Interviewer: The target is a ribbon-helix-helix domain-containing protein from Pseudomonadota: MISQRDVTAPTTDPVKEFAVVKRSVVVDGHKTSVSLEDAFWSSLKDIAARRGLSLSMQIAAIDQHRRTSNLSSAIRLFVLDYFRERAISTMFIGERVTAPKLTSAH

The starting design is a 77-residue minibinder: SEEIRREIEEAAENLDELLSEKGPKLLQKLQALEEAAESGGESSAEEVREAAREDFEEFMSEVDKIAERLARLRAAL

Structure prediction before any mutation:
């Protein structure tokens, strides 16, 4: 398939800017599937890498603490919560006048 | 208690819908925040940061409402 400069490569997008893609994963030794937007999938992989976990281990940890009946939603919430904590730290830069990094805190 | 369990399922489904409807766009904005911090693109980063903050606060308000409903329903079991 040759869609390099195809205008429609995009269908990628406008139509499905946040298209959900079904993917196979292994959880607790069993193959299962999750349906996630590319942004959530890519973020999940990045978070696992930052934590030194395989993707399967990260998903298993999310599944173990899952309170929803839907693994895909549990992953979405996990990813959003991860970035929420990072964004909150960034958003408070101006209010952290006692930012310890400037002085004695390690 | 059967009615309470049904309401818990409904609240969980509402949370799933919220995550599906608003989650991707919010994630995109949060990732733009992280990308701007890495690249040092300050002017566009500031605008993206403010927009993400507003959407994030609105989203969390909706999440908190559903989470409070779930907590009340579970306490009533």
């Amino acid at each position: 398939m040759i869609s390099q400069r195809d205008v429609t490569a995009p269908t990628t997008d406008p139509v499905k800017e946040f298209a959900v893609v079904k993917r196979s994963v292994v959880v607790d030794g069993h193959k299962t599937s999750v349906s996630l937007e590319d942004a959530f999938w890519s973020s999940l992989k990045d978070i696992a890498a930052r934590r030194g976990l395989s993707l399967s281990m990260q998903i298993a940890a999310i599944d173990q603490h899952r309170r929803t009946s839907n693994l895909s939603s549990a992953i979405r919430l996990f990813v959003l919560d991860y970035f929420r904590e990072r964004a909150i730290s960034t958003m408070f830069i101006g209010e952290r006048v006692t930012a310890p990094k400037l002085t004695s805190a390690h | 208690s059967e009615e309470i369990r049904r309401e818990i399922e409904e609240a969980a489904e509402n949370l799933d819908e919220l995550l599906s409807e608003k989650g991707p766009k919010l994630l995109q904005k949060l990732q733009a925040l992280e990308e701007a911090a890495e690249s040092g693109g300050e002017s566009s980063a500031e605008e993206v940061r403010e927009a993400a903050r507003e959407d994030f606060e609105e989203f969390m308000s909706e999440v908190d409402k559903i989470a409070e409903r779930l907590a009340r329903l579970r306490a009533a079991l």

How does it sit?

Designer: Its first helix makes most of the contacts, running from the target's S73 across a hydrophobic patch around F40, L80 and F83 to R86. The second helix reaches the target's L80, R84 and M91. All structures and binding changes here are a model's predictions, not observations.

Interviewer: The first round makes two mutations in the binder's first helix, P24A and E38R. What happens?

Designer: The modelled interaction is about the same. P24 rests against the target's F18, E37 and F40, while the smaller alanine keeps only E37. E38 grazes the target's R50, and arginine finds no steady partner. The starting design remains the current lead.

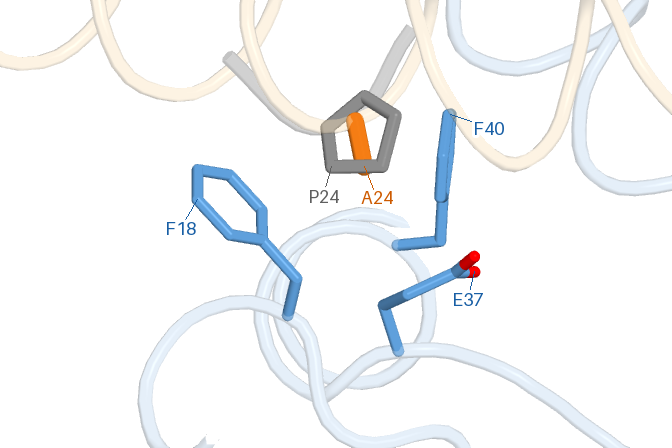
P24A beside the target's F18, E37 and F40, with the old side chain gray, the new orange and target residues blue. The close-ups each come from a single predicted structure, whose polar contacts are dashed; the discussion ignores those that don't recur across predictions.

Interviewer: What about G23K in the first helix, with R53K in the second?

Designer: The predicted interaction gets much weaker, with no reliable pose. G23 lies near the target's F40 and L80, where a long, charged lysine may not fit. R53, which touches the target's M91, changes too, so this round cannot separate them.

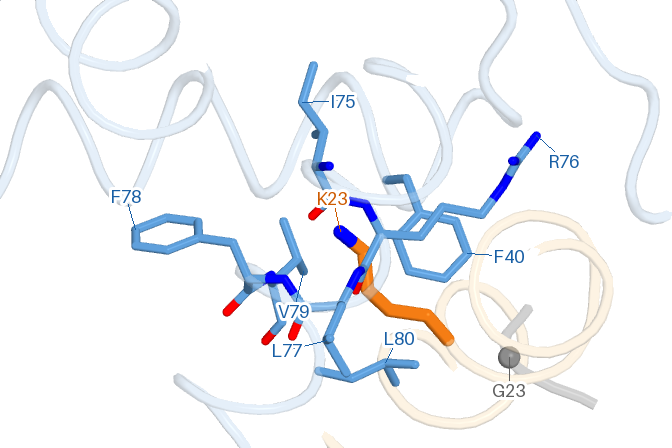
G23K laid onto the earlier pose, near the target's F40, R76 and L80.

Interviewer: And L27R alone?

Designer: It greatly weakens the modelled interaction. L27 nestles among the target's A39, F40, V79 and F83. Burying a charge there is probably costly, and no convincing pose emerges.

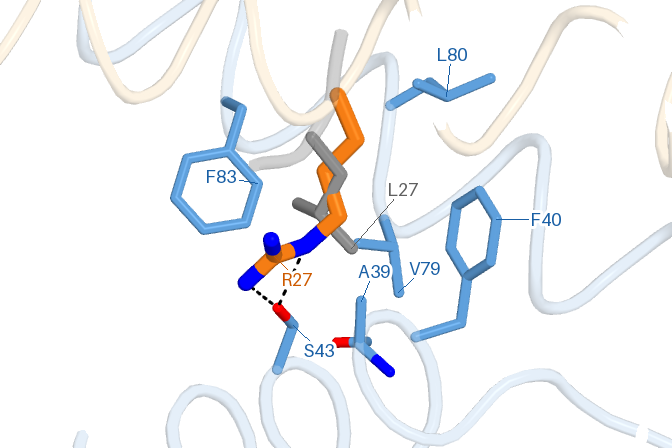
L27R among the target's A39, F40, V79 and F83.

Interviewer: How does nearby K25L fare?

Designer: Predicted binding hardly moves. Lysine leans on the target's F18 and leucine only brushes it, so this contact seems to matter little.

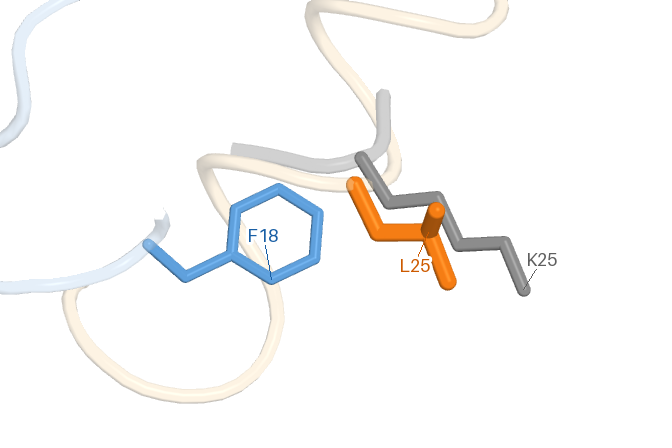
K25L beside the target's F18.

Interviewer: Earlier in that helix, what do D16N and L19F do?

Designer: Together they make the modelled interaction far weaker. D16 hydrogen-bonds to the target's S73, and L19 fits against S73, R76 and L77. The variant has no dependable pose, and either the lost charge or the bulkier ring could be responsible.

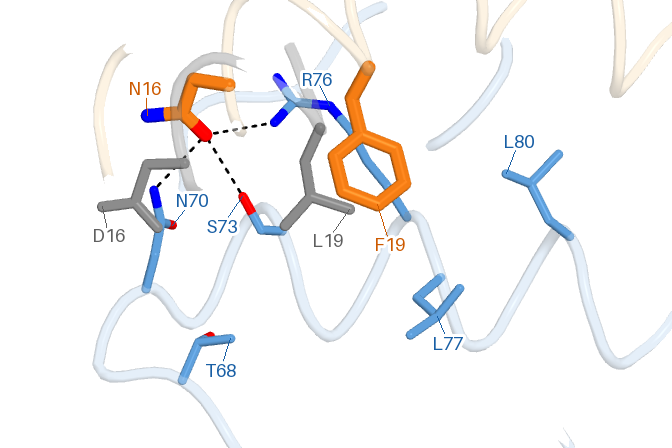
D16N and L19F near the target's S73, R76 and L77.

Interviewer: What does L30Y do?

Designer: It leaves the modelled interaction roughly level. Leucine contacts the target's L80 and F83, while tyrosine keeps F83 and trades L80 for A87, apparently an even exchange.

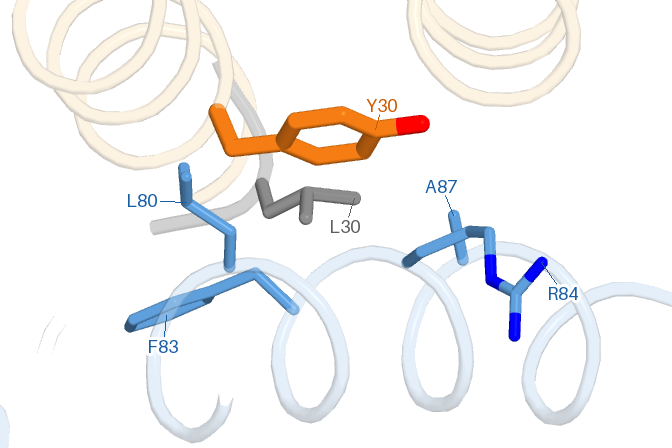
L30Y near the target's L80, F83 and A87.

Interviewer: Suppose L19W comes with P24K.

Designer: The modelled interaction gets weaker, and the binder sits differently. Tryptophan meets the target's L77, L80 and R84, leaving S73 and R76, while lysine loses proline's contacts. Either larger side chain might disturb the original fit.

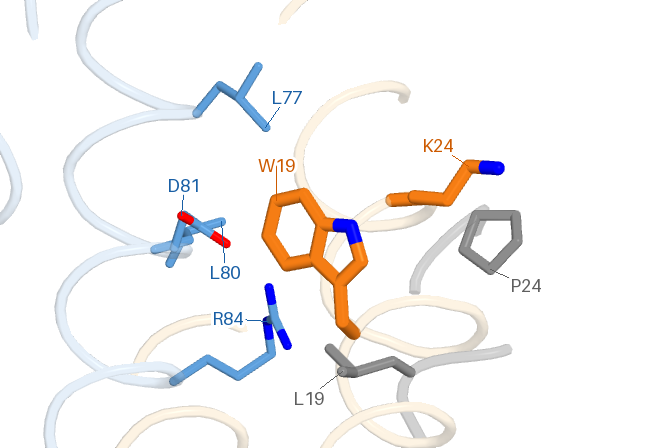
L19W and P24K near the target's L77, L80 and R84, with the old binder laid onto the new pose.

Interviewer: In the second helix, what about R49Y and R53Y?

Designer: There is no real change in predicted strength. Y49 covers the target's A87, I88 and M91, where arginine only skims M91, and Y53 shifts from M91 to I88. The binder's L26 loses the target's L80, but the contacts don't clearly explain the tie.

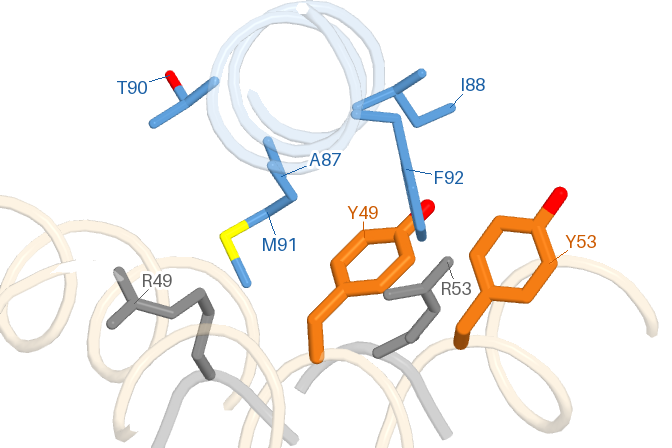
R49Y and R53Y near the target's A87, I88 and M91.

Interviewer: And one mutation in each helix, L27A and F56Y?

Designer: Much weaker, in the model, with no trustworthy pose. Alanine probably leaves a hollow in the hydrophobic patch that L27 fills. But F56, against the target's R84, also gains a hydroxyl, so the cause is uncertain.

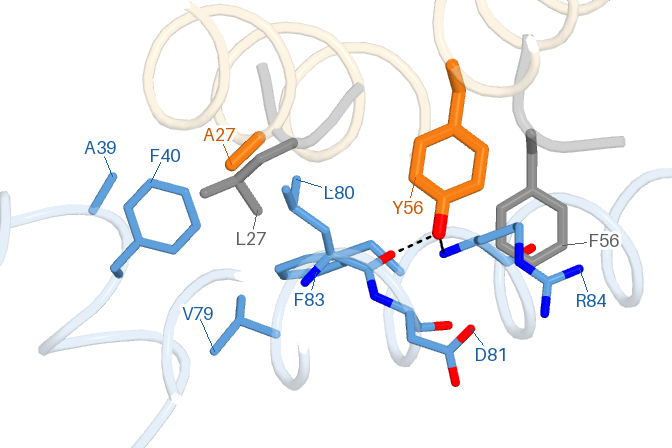
L27A and F56Y near the target's F40, V79, F83 and R84.

Interviewer: How about L30V, with E42K in the binder's loop?

Designer: The modelled interaction gets stronger, and this becomes the current lead. Valine keeps the target's F83 but releases L80, while position 42 has no steady contact either way. Elsewhere, the binder's A12 meets the target's S69, M60 meets D81, and D64 forms a salt bridge with R84. The helices may settle better, though neither mutation can be credited alone.

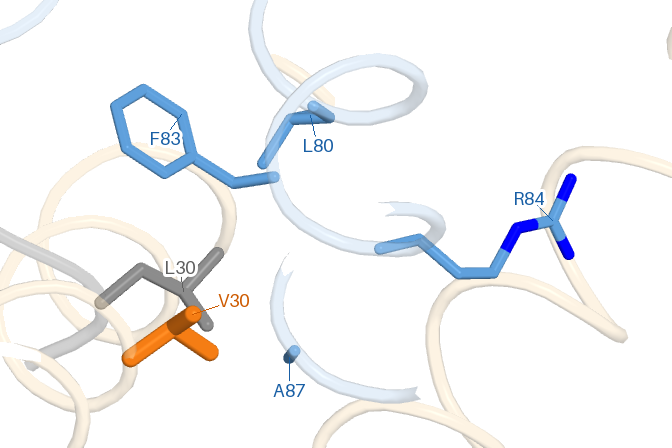
L30V near the target's L80 and F83.

Interviewer: On that lead, what do Q31S and E34N do?

Designer: They weaken the predicted interaction. Q31 hydrogen-bonds to the target's S43, E34 forms a salt bridge with R86, and both lie against F83. The shorter replacements seem to lack the reach, leaving only a glancing contact between N34 and F83.

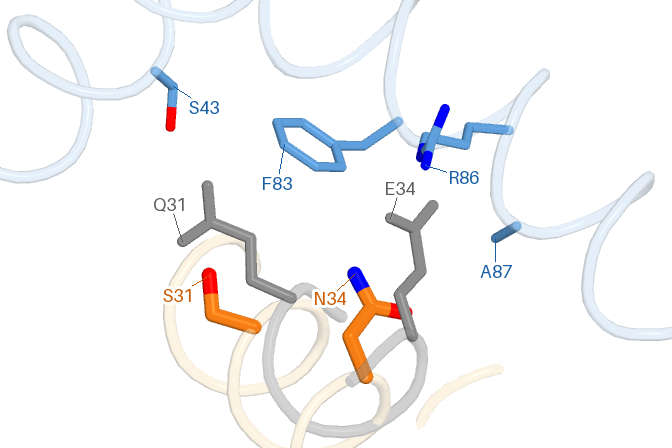
Q31S and E34N near the target's S43, F83 and R86.

Interviewer: And D16S by itself?

Designer: The modelled interaction becomes far weaker, and the pose is no longer reliable. Aspartate hydrogen-bonds to the target's S73. Serine is shorter and uncharged, so this result, like the round containing D16N, suggests the carboxylate matters.

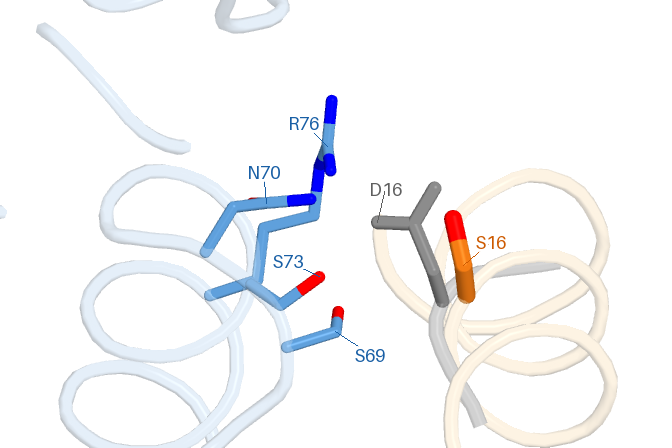
D16S laid onto the earlier pose, near the target's N70, S73 and R76.

Interviewer: What comes of A12E in the first helix and R74Q in the second?

Designer: A stronger modelled interaction, so both carry forward. Alanine simply touches the target's S69, whereas glutamate hydrogen-bonds to its side chain and backbone and rests on T68. Q74 keeps arginine's hydrogen bond to the backbone of the target's R67. The new bonds to this loop plausibly help, as might removing a positive charge near R67.

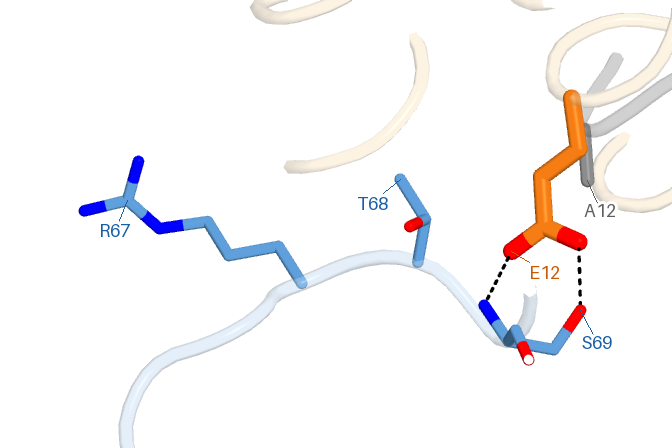
A12E beside the target's R67, T68 and S69.

Interviewer: What about the charge reversal E21K?

Designer: Predicted binding is essentially unchanged. Neither side chain steadily contacts the target, which probably explains the tolerance. The current lead stays.

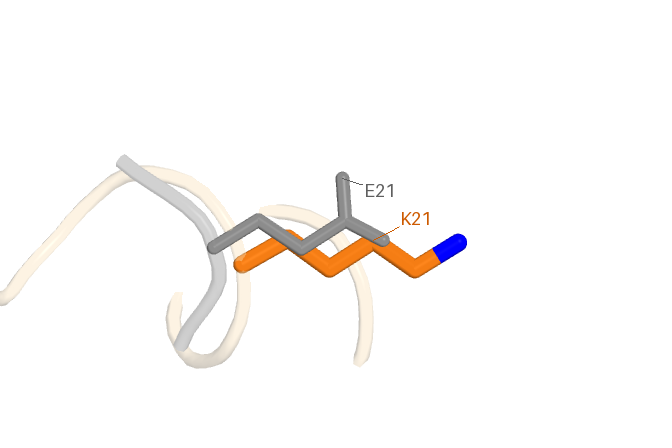
E21K, with no target residue close enough to be drawn.

Interviewer: How do M60L and D64N fare in the second helix?

Designer: The modelled interaction weakens sharply. Methionine spans the target's L80 and R84, but branched leucine keeps only R84. Neutral asparagine loses D64's salt bridge to R84. Either loss could contribute.

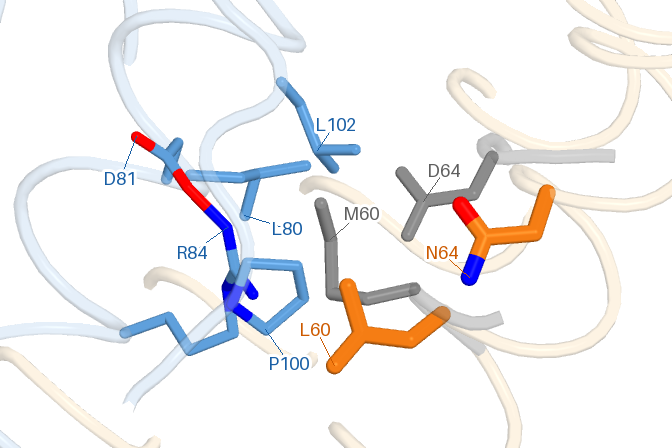
M60L and D64N near the target's L80, D81 and R84.

Interviewer: And L27I with D64I?

Designer: This pair makes the predicted interaction much weaker, and the pose shifts. I27 stays in the hydrophobic patch, trading the target's V79 for L80. I64 cannot form the R84 salt bridge, and the binder's Q31 loses its bond to S43. Both rounds that remove D64 fare badly, which implicates the bridge without isolating it.

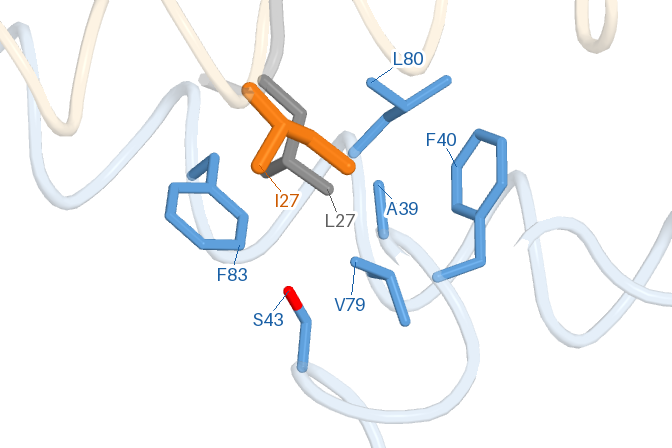
L27I among the target's F40, V79, L80 and F83.

Interviewer: What does E57F do in the second helix?

Designer: It strengthens the modelled interaction and joins the current lead. Glutamate has no steady contact in the preceding lead, whereas phenylalanine lies against the target's R84, A87, I88 and M91. The ring probably helps by covering this largely nonpolar surface. The binder's L27 also gains L80.

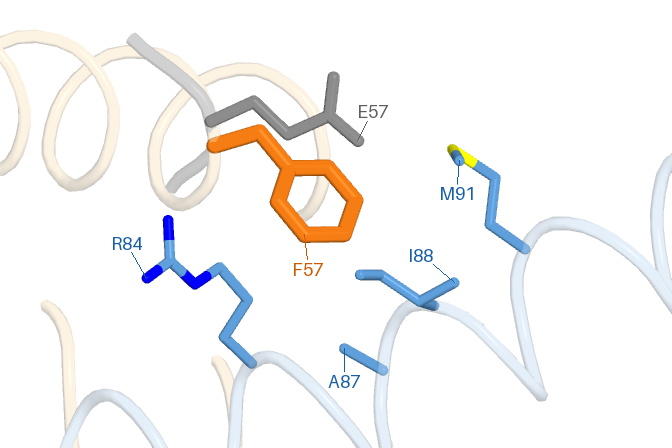
E57F against the target's R84, A87, I88 and M91.

Interviewer: What about K25T with R53K?

Designer: The modelled interaction holds about steady, so neither is kept. Position 25 skims the target's F18 either way, and K53 lets go of M91 at little apparent cost. That points to G23K as the likelier problem in the second round, although the surrounding design differs.

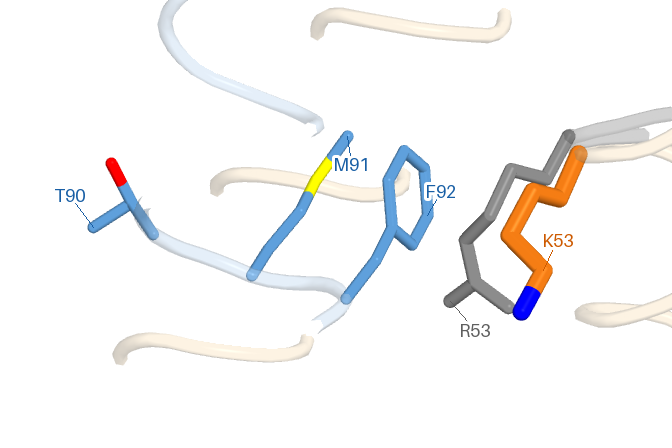
R53K near the target's T90, M91 and F92.

Interviewer: And E34S alone?

Designer: The modelled interaction gets weaker. Serine loses both the salt bridge to the target's R86 and the packing against F83 and R86, and the binder's L27 slips off L80. Glutamate's length and charge both appear useful here.

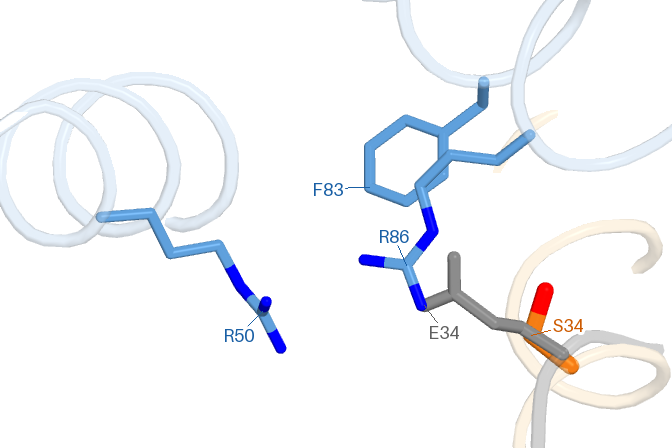
E34S near the target's R50, F83 and R86.

Interviewer: Which design is best overall?

Designer: The one carrying A12E, L30V, E42K, E57F and R74Q. Its predicted interaction is far stronger than the starting design's, and its interface is modelled with confidence. Its sequence is: SEEIRREIEEAEENLDELLSEKGPKLLQKVQALEEAAESGGKSSAEEVREAAREDFFEFMSEVDKIAERLARLQAAL

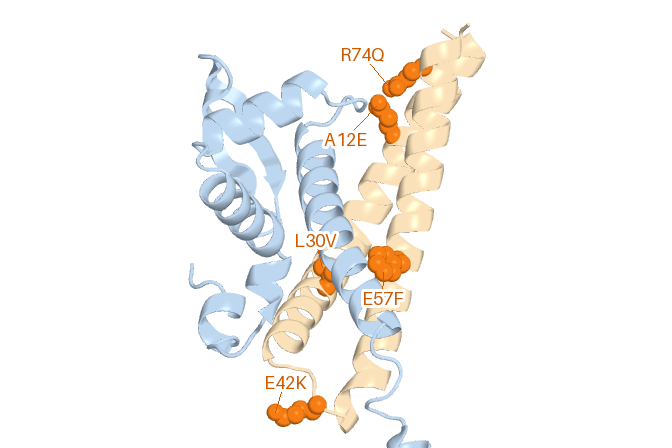
The whole final complex, with the target pale blue, the binder pale orange and side chains that differ from the start as orange spheres.

Interviewer: So what does this target want from a binder?

Designer: The predictions favor a hydrophobic center with polar anchors around it. The binder's L27 fills the patch around the target's F40, V79 and F83, supported by L19 and V30. On the second helix, F56, F59 and M60 cover the target's L80, and an aromatic ring at 57 extends the packing to I88 and M91.

Around that center, they favor the binder's D16 bonding to the target's N70 and S73, Q31 to S43, and E34 pairing with R86. E12 at the S69 loop and D64 at R84 also look useful, though neither is tested alone. Binder positions 21, 25 and 53 tolerate the changes tried.

The predictions argue against a charge at binder position 27 and against short, neutral replacements at 16 or 34. Less certainly, because these mutations come in pairs, they disfavor bulk at 19 or 23, shrinking 27 and removing the acid at 64.